User: The target is a bacterial thioesterase domain-containing protein.

Target sequence: MKEHIEKALTFHKENSGTGKIFQFKLLEYSDGFLKLEAQFPNETLNPDGSVQGGMMTSMLDDVTALLLVIESKGTIYPSSVNLHSHHHRPLFKSTVTATANLLKKGKTIATVQGSIFDKDEKLAATLMHTIFIFNRTERFTKDKS

Starting minibinder: HITREDMVAGIVGAASYNGKAFRLWASFVIAAFREELDELSDEAKELFDRAATYFENGDEAGWHAFAEELRNQ

Computed backbone of the complex, before any changes:
């Protein structure tokens, strides 16, 4: 039932630098929703032991883009238009939960909400991700819709 | 329904990878479409069957040639 999602996550883990760092595991998937377990290892930390803000944004970027790739069965190439995250609480080295919710999908632009929850299920970071959608046959040529 | 164009995009997209990366991505694409076979148009199903055969036979070169054929249509 979730086999194709596991395959997509395995690809990300093995072929993406952030995938090798975050080590996503599937917790839940349904239409327009993705929930992953993830890690912030030592390499993602500030000198004081907290997770770097940019690493939180990178994890949010990953989970929100993965939702679109999975929903489209790999037929699209998502490209970020804007990445504005809000960091609500500090995070430390731990296992976290990353979620993505599809808010709106148009022909060329999607809006996806991302969230990271700490080990105690408290909201640590959010992202409203605006993503430009390219069909994988048309990314360098003019598309027709 | 899942159109012929959607299936072409999946097949051509996977062909941008080689070796292990190709195997993983092609596996994802095939599994994703197989789980929703009832949503594929007849034309998409024909393309799916051909791509799945190349994948299951381990014929990466065959898949890449097929993708190139589709790209040139």
């Amino acid at each position: 039932m979730k086999e194709h999602i596991e395959k997509a996550l395995t690809f990300h883990k093995e072929n993406s630098g952030t995938g090798k760092i975050f080590q996503f595991k599937l917790l839940e998937y349904s239409d327009g929703f993705l929930k992953l377990e993830a890690q912030f290892p030592n390499e993602t930390l500030n000198p004081d032991g907290s997770v770097q803000g940019g690493m939180m944004t990178s994890m949010l970027d990953d989970v929100t883009a993965l939702l679109l790739v999975i929903e489209s069965k790999g037929t699209i190439y998502p490209s970020s238009v804007n990445l504005h995250s809000h960091h609500h609480r500090p995070l430390f080295k731990s296992t976290v939960t990353a979620t993505a919710n599809l808010l709106k999908k148009g022909k060329t632009i999607a809006t996806v909400q991302g969230s990271i929850f700490d080990k105690d299920e408290k909201l640590a970071a959010t992202l409203m991700h605006t993503i430009f959608i390219f069909n994988r046959t048309e990314r360098f040529t003019k598309d027709k819709s | 329904h899942i159109t012929r164009e959607d299936m072409v995009a999946g097949i051509v997209g996977a062909a941008s990878y080689n070796g292990k990366a190709f195997r993983l991505w092609a596996s994802f694409v095939i599994a994703a479409f197989r789980e929703e076979l009832d949503e594929l148009s007849d034309e998409a199903k024909e393309l799916f069957d051909r791509a799945a055969t190349y994948f299951e036979n381990g014929d990466e070169a065959g898949w890449h040639a097929f993708a190139e054929e589709l790209r040139n249509q």

Advisor: All structures and effects here are computational predictions, assessed at the binding interface rather than measured.

User: The first step is W25→F, in the binder's second helix, where tryptophan rests against target F11, V69 and R136. Does this variant hold on more tightly?

Advisor: Seemingly not; its predicted grip loosens sharply, and no reliable bound arrangement emerges. The smaller ring probably cannot span that patch.

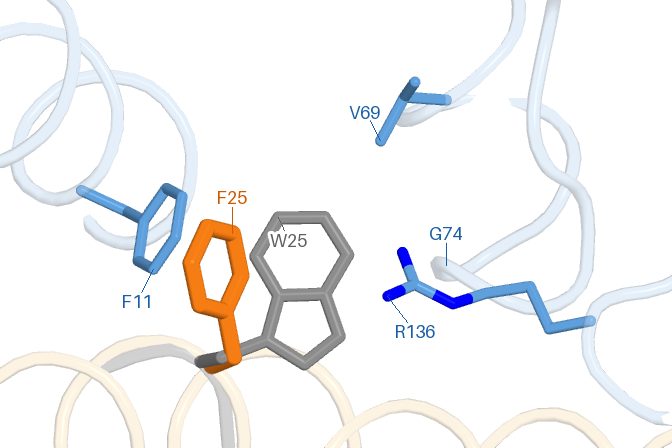
W25→F near target F11, V69 and R136, with the old side chain gray, the new one orange and target residues blue. The close-ups each come from a single predicted structure, whose polar contacts are dashed; the text follows the consensus of the predictions, so the two can differ.

User: Does W25→E, replacing that same tryptophan, compromise recognition of the target?

Advisor: Yes, predicted recognition suffers badly, with no convincing placement. Since phenylalanine also fails, the site likely needs tryptophan's broad, largely nonpolar surface.

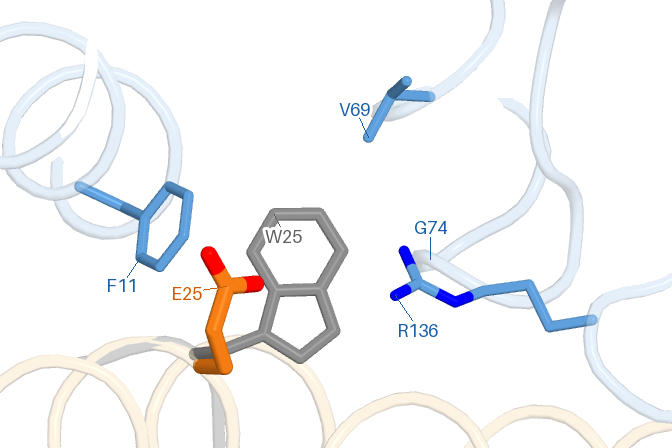
W25→E overlaid on the earlier pose, near target F11, V69 and R136.

User: Binder G10, in the first helix, only grazes target T75. Does G10→H leave binding unchanged?

Advisor: No, computed binding falls steeply, and the docking becomes uncertain. There may be too little room for a ring where glycine sits.

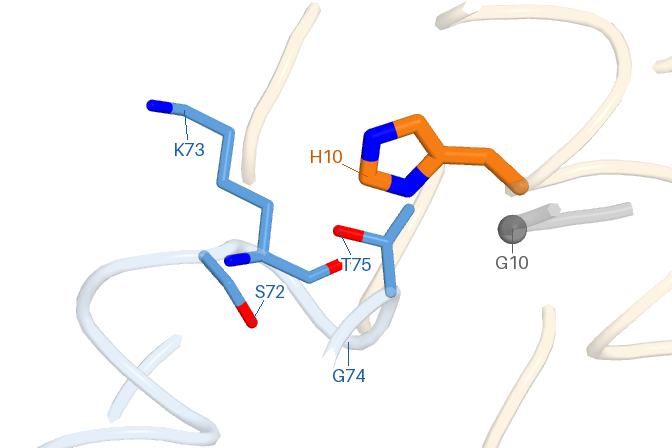
G10→H beside target S72, K73, G74 and T75.

User: Binder A32, in the second helix, lies against target H4 and K73. If I introduce A32→Q, does binding go down?

Advisor: Yes, it is predicted to drop heavily, leaving no dependable complex. Glutamine probably crowds a spot that fits a methyl group.

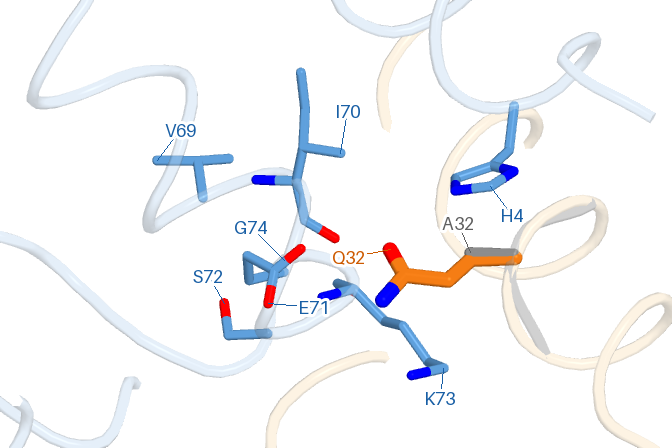
A32→Q overlaid on the earlier pose, near target H4, I70 and K73.

User: On that helix, binder F28 touches target H4, K7, A8, V69, I70, K73 and G74. Relative to the incumbent, still the starting design, would F28→L raise or lower binding?

Advisor: Lower it greatly, by prediction. The binder finds no clear position, perhaps because leucine underfills the pocket that holds the aromatic ring.

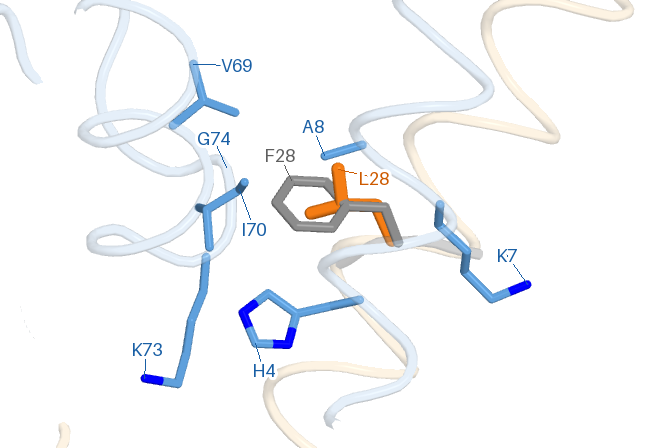
F28→L among target H4, K7, A8, V69 and I70.

User: Binder A9, in the first helix, sits against target T75. Does the A9→E variant hold on more tightly?

Advisor: Seemingly not; its modelled grip is much looser. Glutamate keeps T75, reaches target N135 and T137, and hydrogen bonds to T137 and the backbones of R136 and T137. However, binder V12 loses target T137, and binder R71 nears the like-charged target K144. Those changes, or the cost of stripping water from a carboxylate, may outweigh the new bonds.

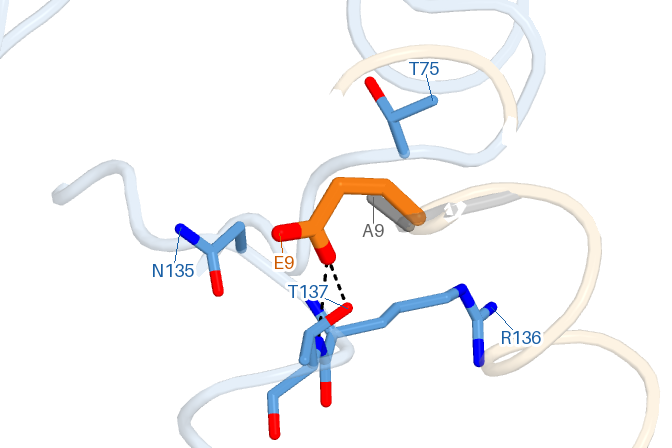
A9→E with target T75, N135, R136 and T137.

User: Binder E35, in the second helix, touches and hydrogen bonds to target H4, but lies near the negative target E3. Does E35→L compromise recognition?

Advisor: Yes, severely in the prediction, which gives no trustworthy placement. Leucine removes the like-charge pairing, but the side-chain hydrogen bond probably matters more.

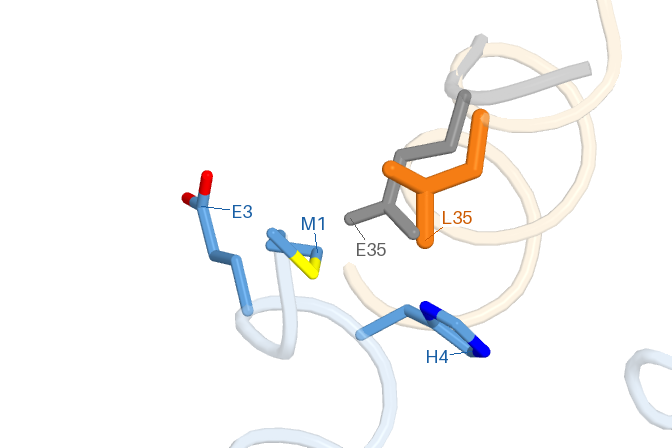
E35→L overlaid on the earlier pose, near target M1, E3 and H4.

User: Does E35→I, at that same contact with target H4, leave binding unchanged?

Advisor: No, expected binding goes far down, again without a settled complex. Like leucine, isoleucine has no polar group to offer H4, which may explain both results.

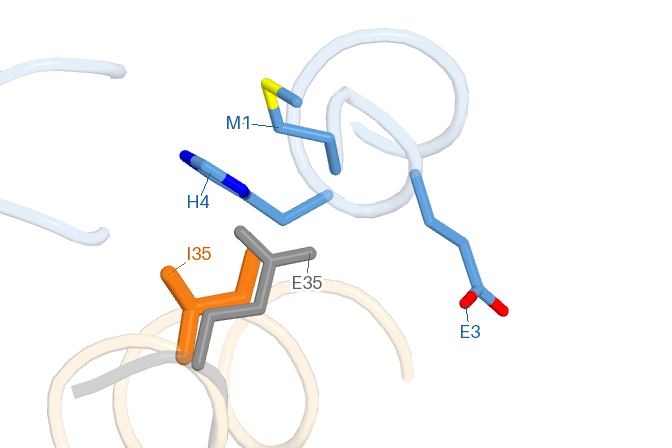
E35→I overlaid on the earlier pose, near target M1, E3 and H4.

User: Back to binder F28, in its pocket by target A8, V69 and I70. If I introduce F28→W, does binding go down?

Advisor: Yes, computed binding drops sharply. Tryptophan keeps the pocket contacts and adds a hydrogen bond to the target's H4 backbone. Yet binder I2 and S27 lose their packing against target K73 and K7 respectively, and binder Y17 loses its hydrogen bond to target R136. The larger ring may unsettle the surrounding fit.

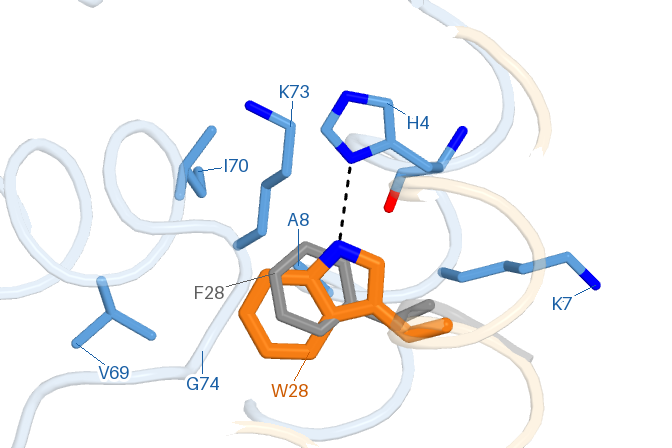
F28→W among target H4, K7, A8, V69 and I70.

User: Would E35→K, replacing the glutamate beside target E3 and H4, raise or lower binding relative to the incumbent?

Advisor: Most likely lower it; the predicted loss is large, and no credible docking remains. Lysine might attract E3, but all the substitutions here suggest that glutamate's interaction with H4 is worth more than relieving repulsion.

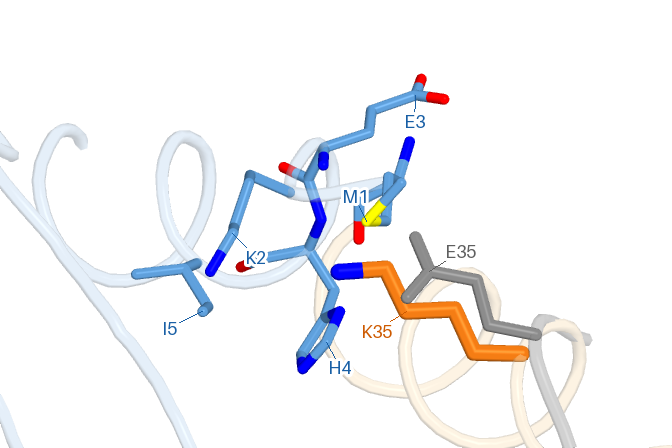
E35→K overlaid on the earlier pose, near target K2, E3 and H4.

User: Binder S27, in the second helix, touches and hydrogen bonds to target K7. Does the S27→D variant hold on more tightly?

Advisor: Seemingly yes, with a large predicted gain. Aspartate stays against K7 and forms a salt bridge with it, probably adding charge attraction with little extra bulk. This variant becomes the incumbent.

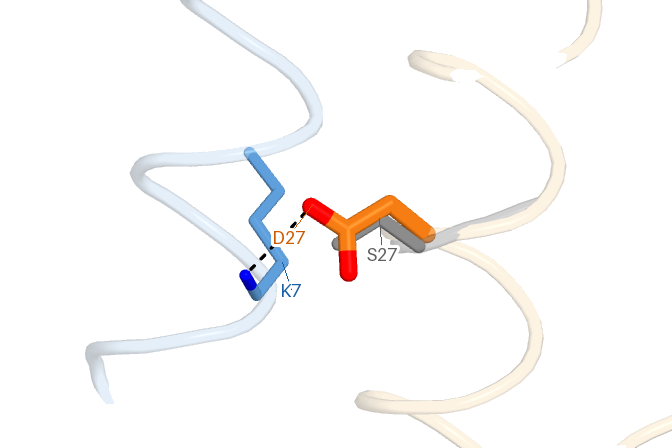
S27→D beside target K7.

User: With S27→D carried forward, does A32→D, replacing the alanine against target H4 and K73, compromise recognition?

Advisor: Yes, modelled recognition is far poorer, and the binder's position is unresolved. Despite the nearby lysine, aspartate probably fits this tight spot no better than glutamine.

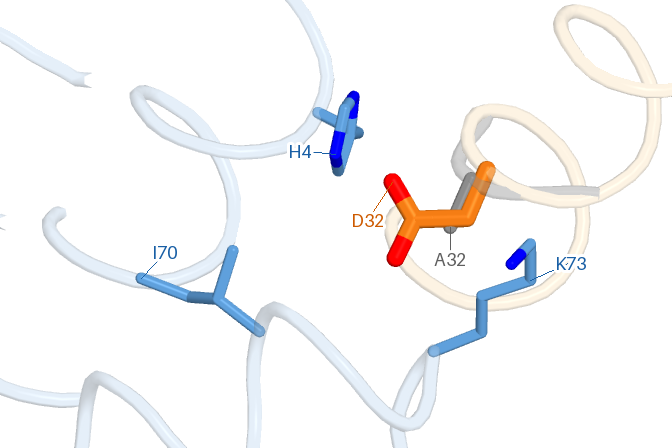
A32→D overlaid on the earlier pose, near target H4, I70 and K73.

User: Binder L24, in the second helix, leans on target F11 and E14. Does L24→S leave binding unchanged?

Advisor: No, predicted binding goes up. Serine keeps only F11, so the contacts alone do not explain the gain. A small polar group may be easier to accommodate near the charged E14. The incumbent now carries L24→S/S27→D.

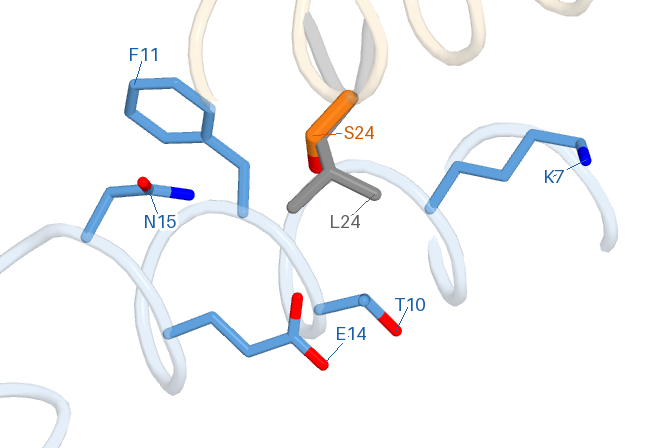
L24→S with target T10, F11 and E14.

User: Binder V12, in the first helix, contacts target T137. If I introduce V12→N, does binding go down?

Advisor: Yes, it drops steeply in the prediction. Asparagine makes no lasting contact, and the binder shifts. Binder Y17 and E35 lose hydrogen bonds to target R136 and the H4 backbone respectively, while binder F28 leaves target I70. Valine's nonpolar contact may help keep the whole interface aligned.

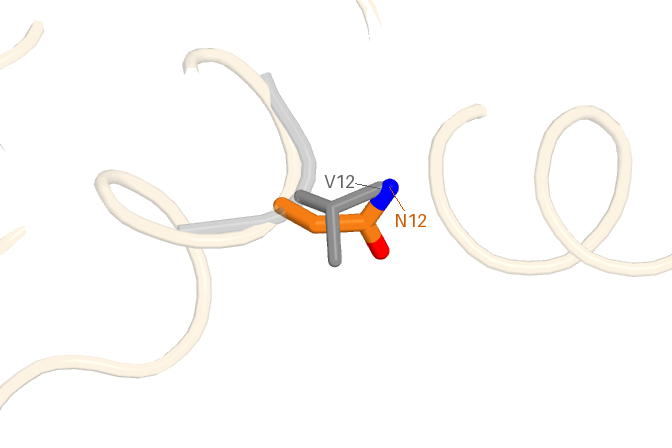
V12→N, with the old binder overlaid on the new pose and no target residue close enough to draw.

User: Binder R71, in the fourth helix, just brushes target R136 and T137. Would R71→K raise or lower binding relative to the incumbent?

Advisor: Neither; expected binding stays about the same. Lysine touches target T141 and hydrogen bonds to the F140 backbone. Binder V8 and A9 gain contacts with target T137, and binder S16 with target F140. These additions apparently bring little net benefit, and the incumbent keeps arginine.

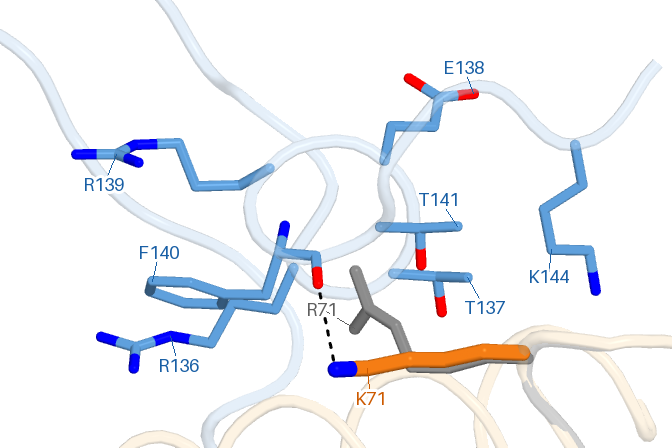
R71→K near target R136, T137, F140 and T141.

User: Returning to binder A32, against target H4 and K73, does the A32→E variant hold on more tightly?

Advisor: Seemingly not; its computed grip weakens greatly, with no well-defined complex. Neutral glutamine and both acids fare poorly here, suggesting a problem of size or polarity beyond charge alone.

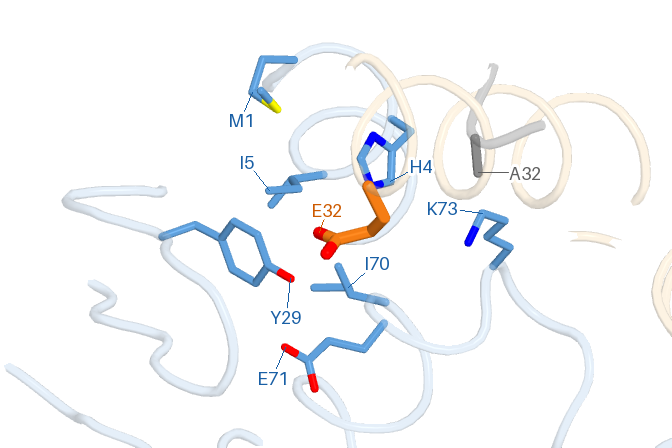
A32→E overlaid on the earlier pose, near target H4, I70 and K73.

User: Which design comes out best, and what does this target want from a binder?

Advisor: The best is L24→S/S27→D, predicted to bind far better than the start, with a confidently modelled interface.

Its sequence: HITREDMVAGIVGAASYNGKAFRSWADFVIAAFREELDELSDEAKELFDRAATYFENGDEAGWHAFAEELRNQ

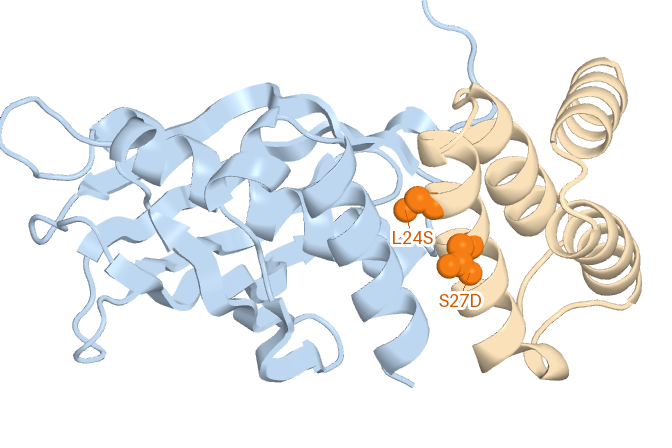
The final complex, with the target pale blue, the binder pale orange and side chains differing from the start as orange spheres.

The predictions favor an interface carried by the binder's second helix. Its aromatic anchors are W25, against target F11, V69 and R136, and F28, in the pocket by target A8, V69 and I70, where neither leucine nor tryptophan serves. Around them, they favor aspartate at 27 for target K7, glutamate at 35 for target H4, alanine at 32, and serine over leucine at 24. On the first helix, they favor keeping A9 and G10 small beside target T75, and V12 nonpolar against target T137.

They argue against resizing the anchors, putting larger polar groups at 9, 10 or 32, and trading away E35 merely to escape a like charge. Extra hydrogen bonds are no guarantee of better predicted binding, especially when contacts elsewhere are lost.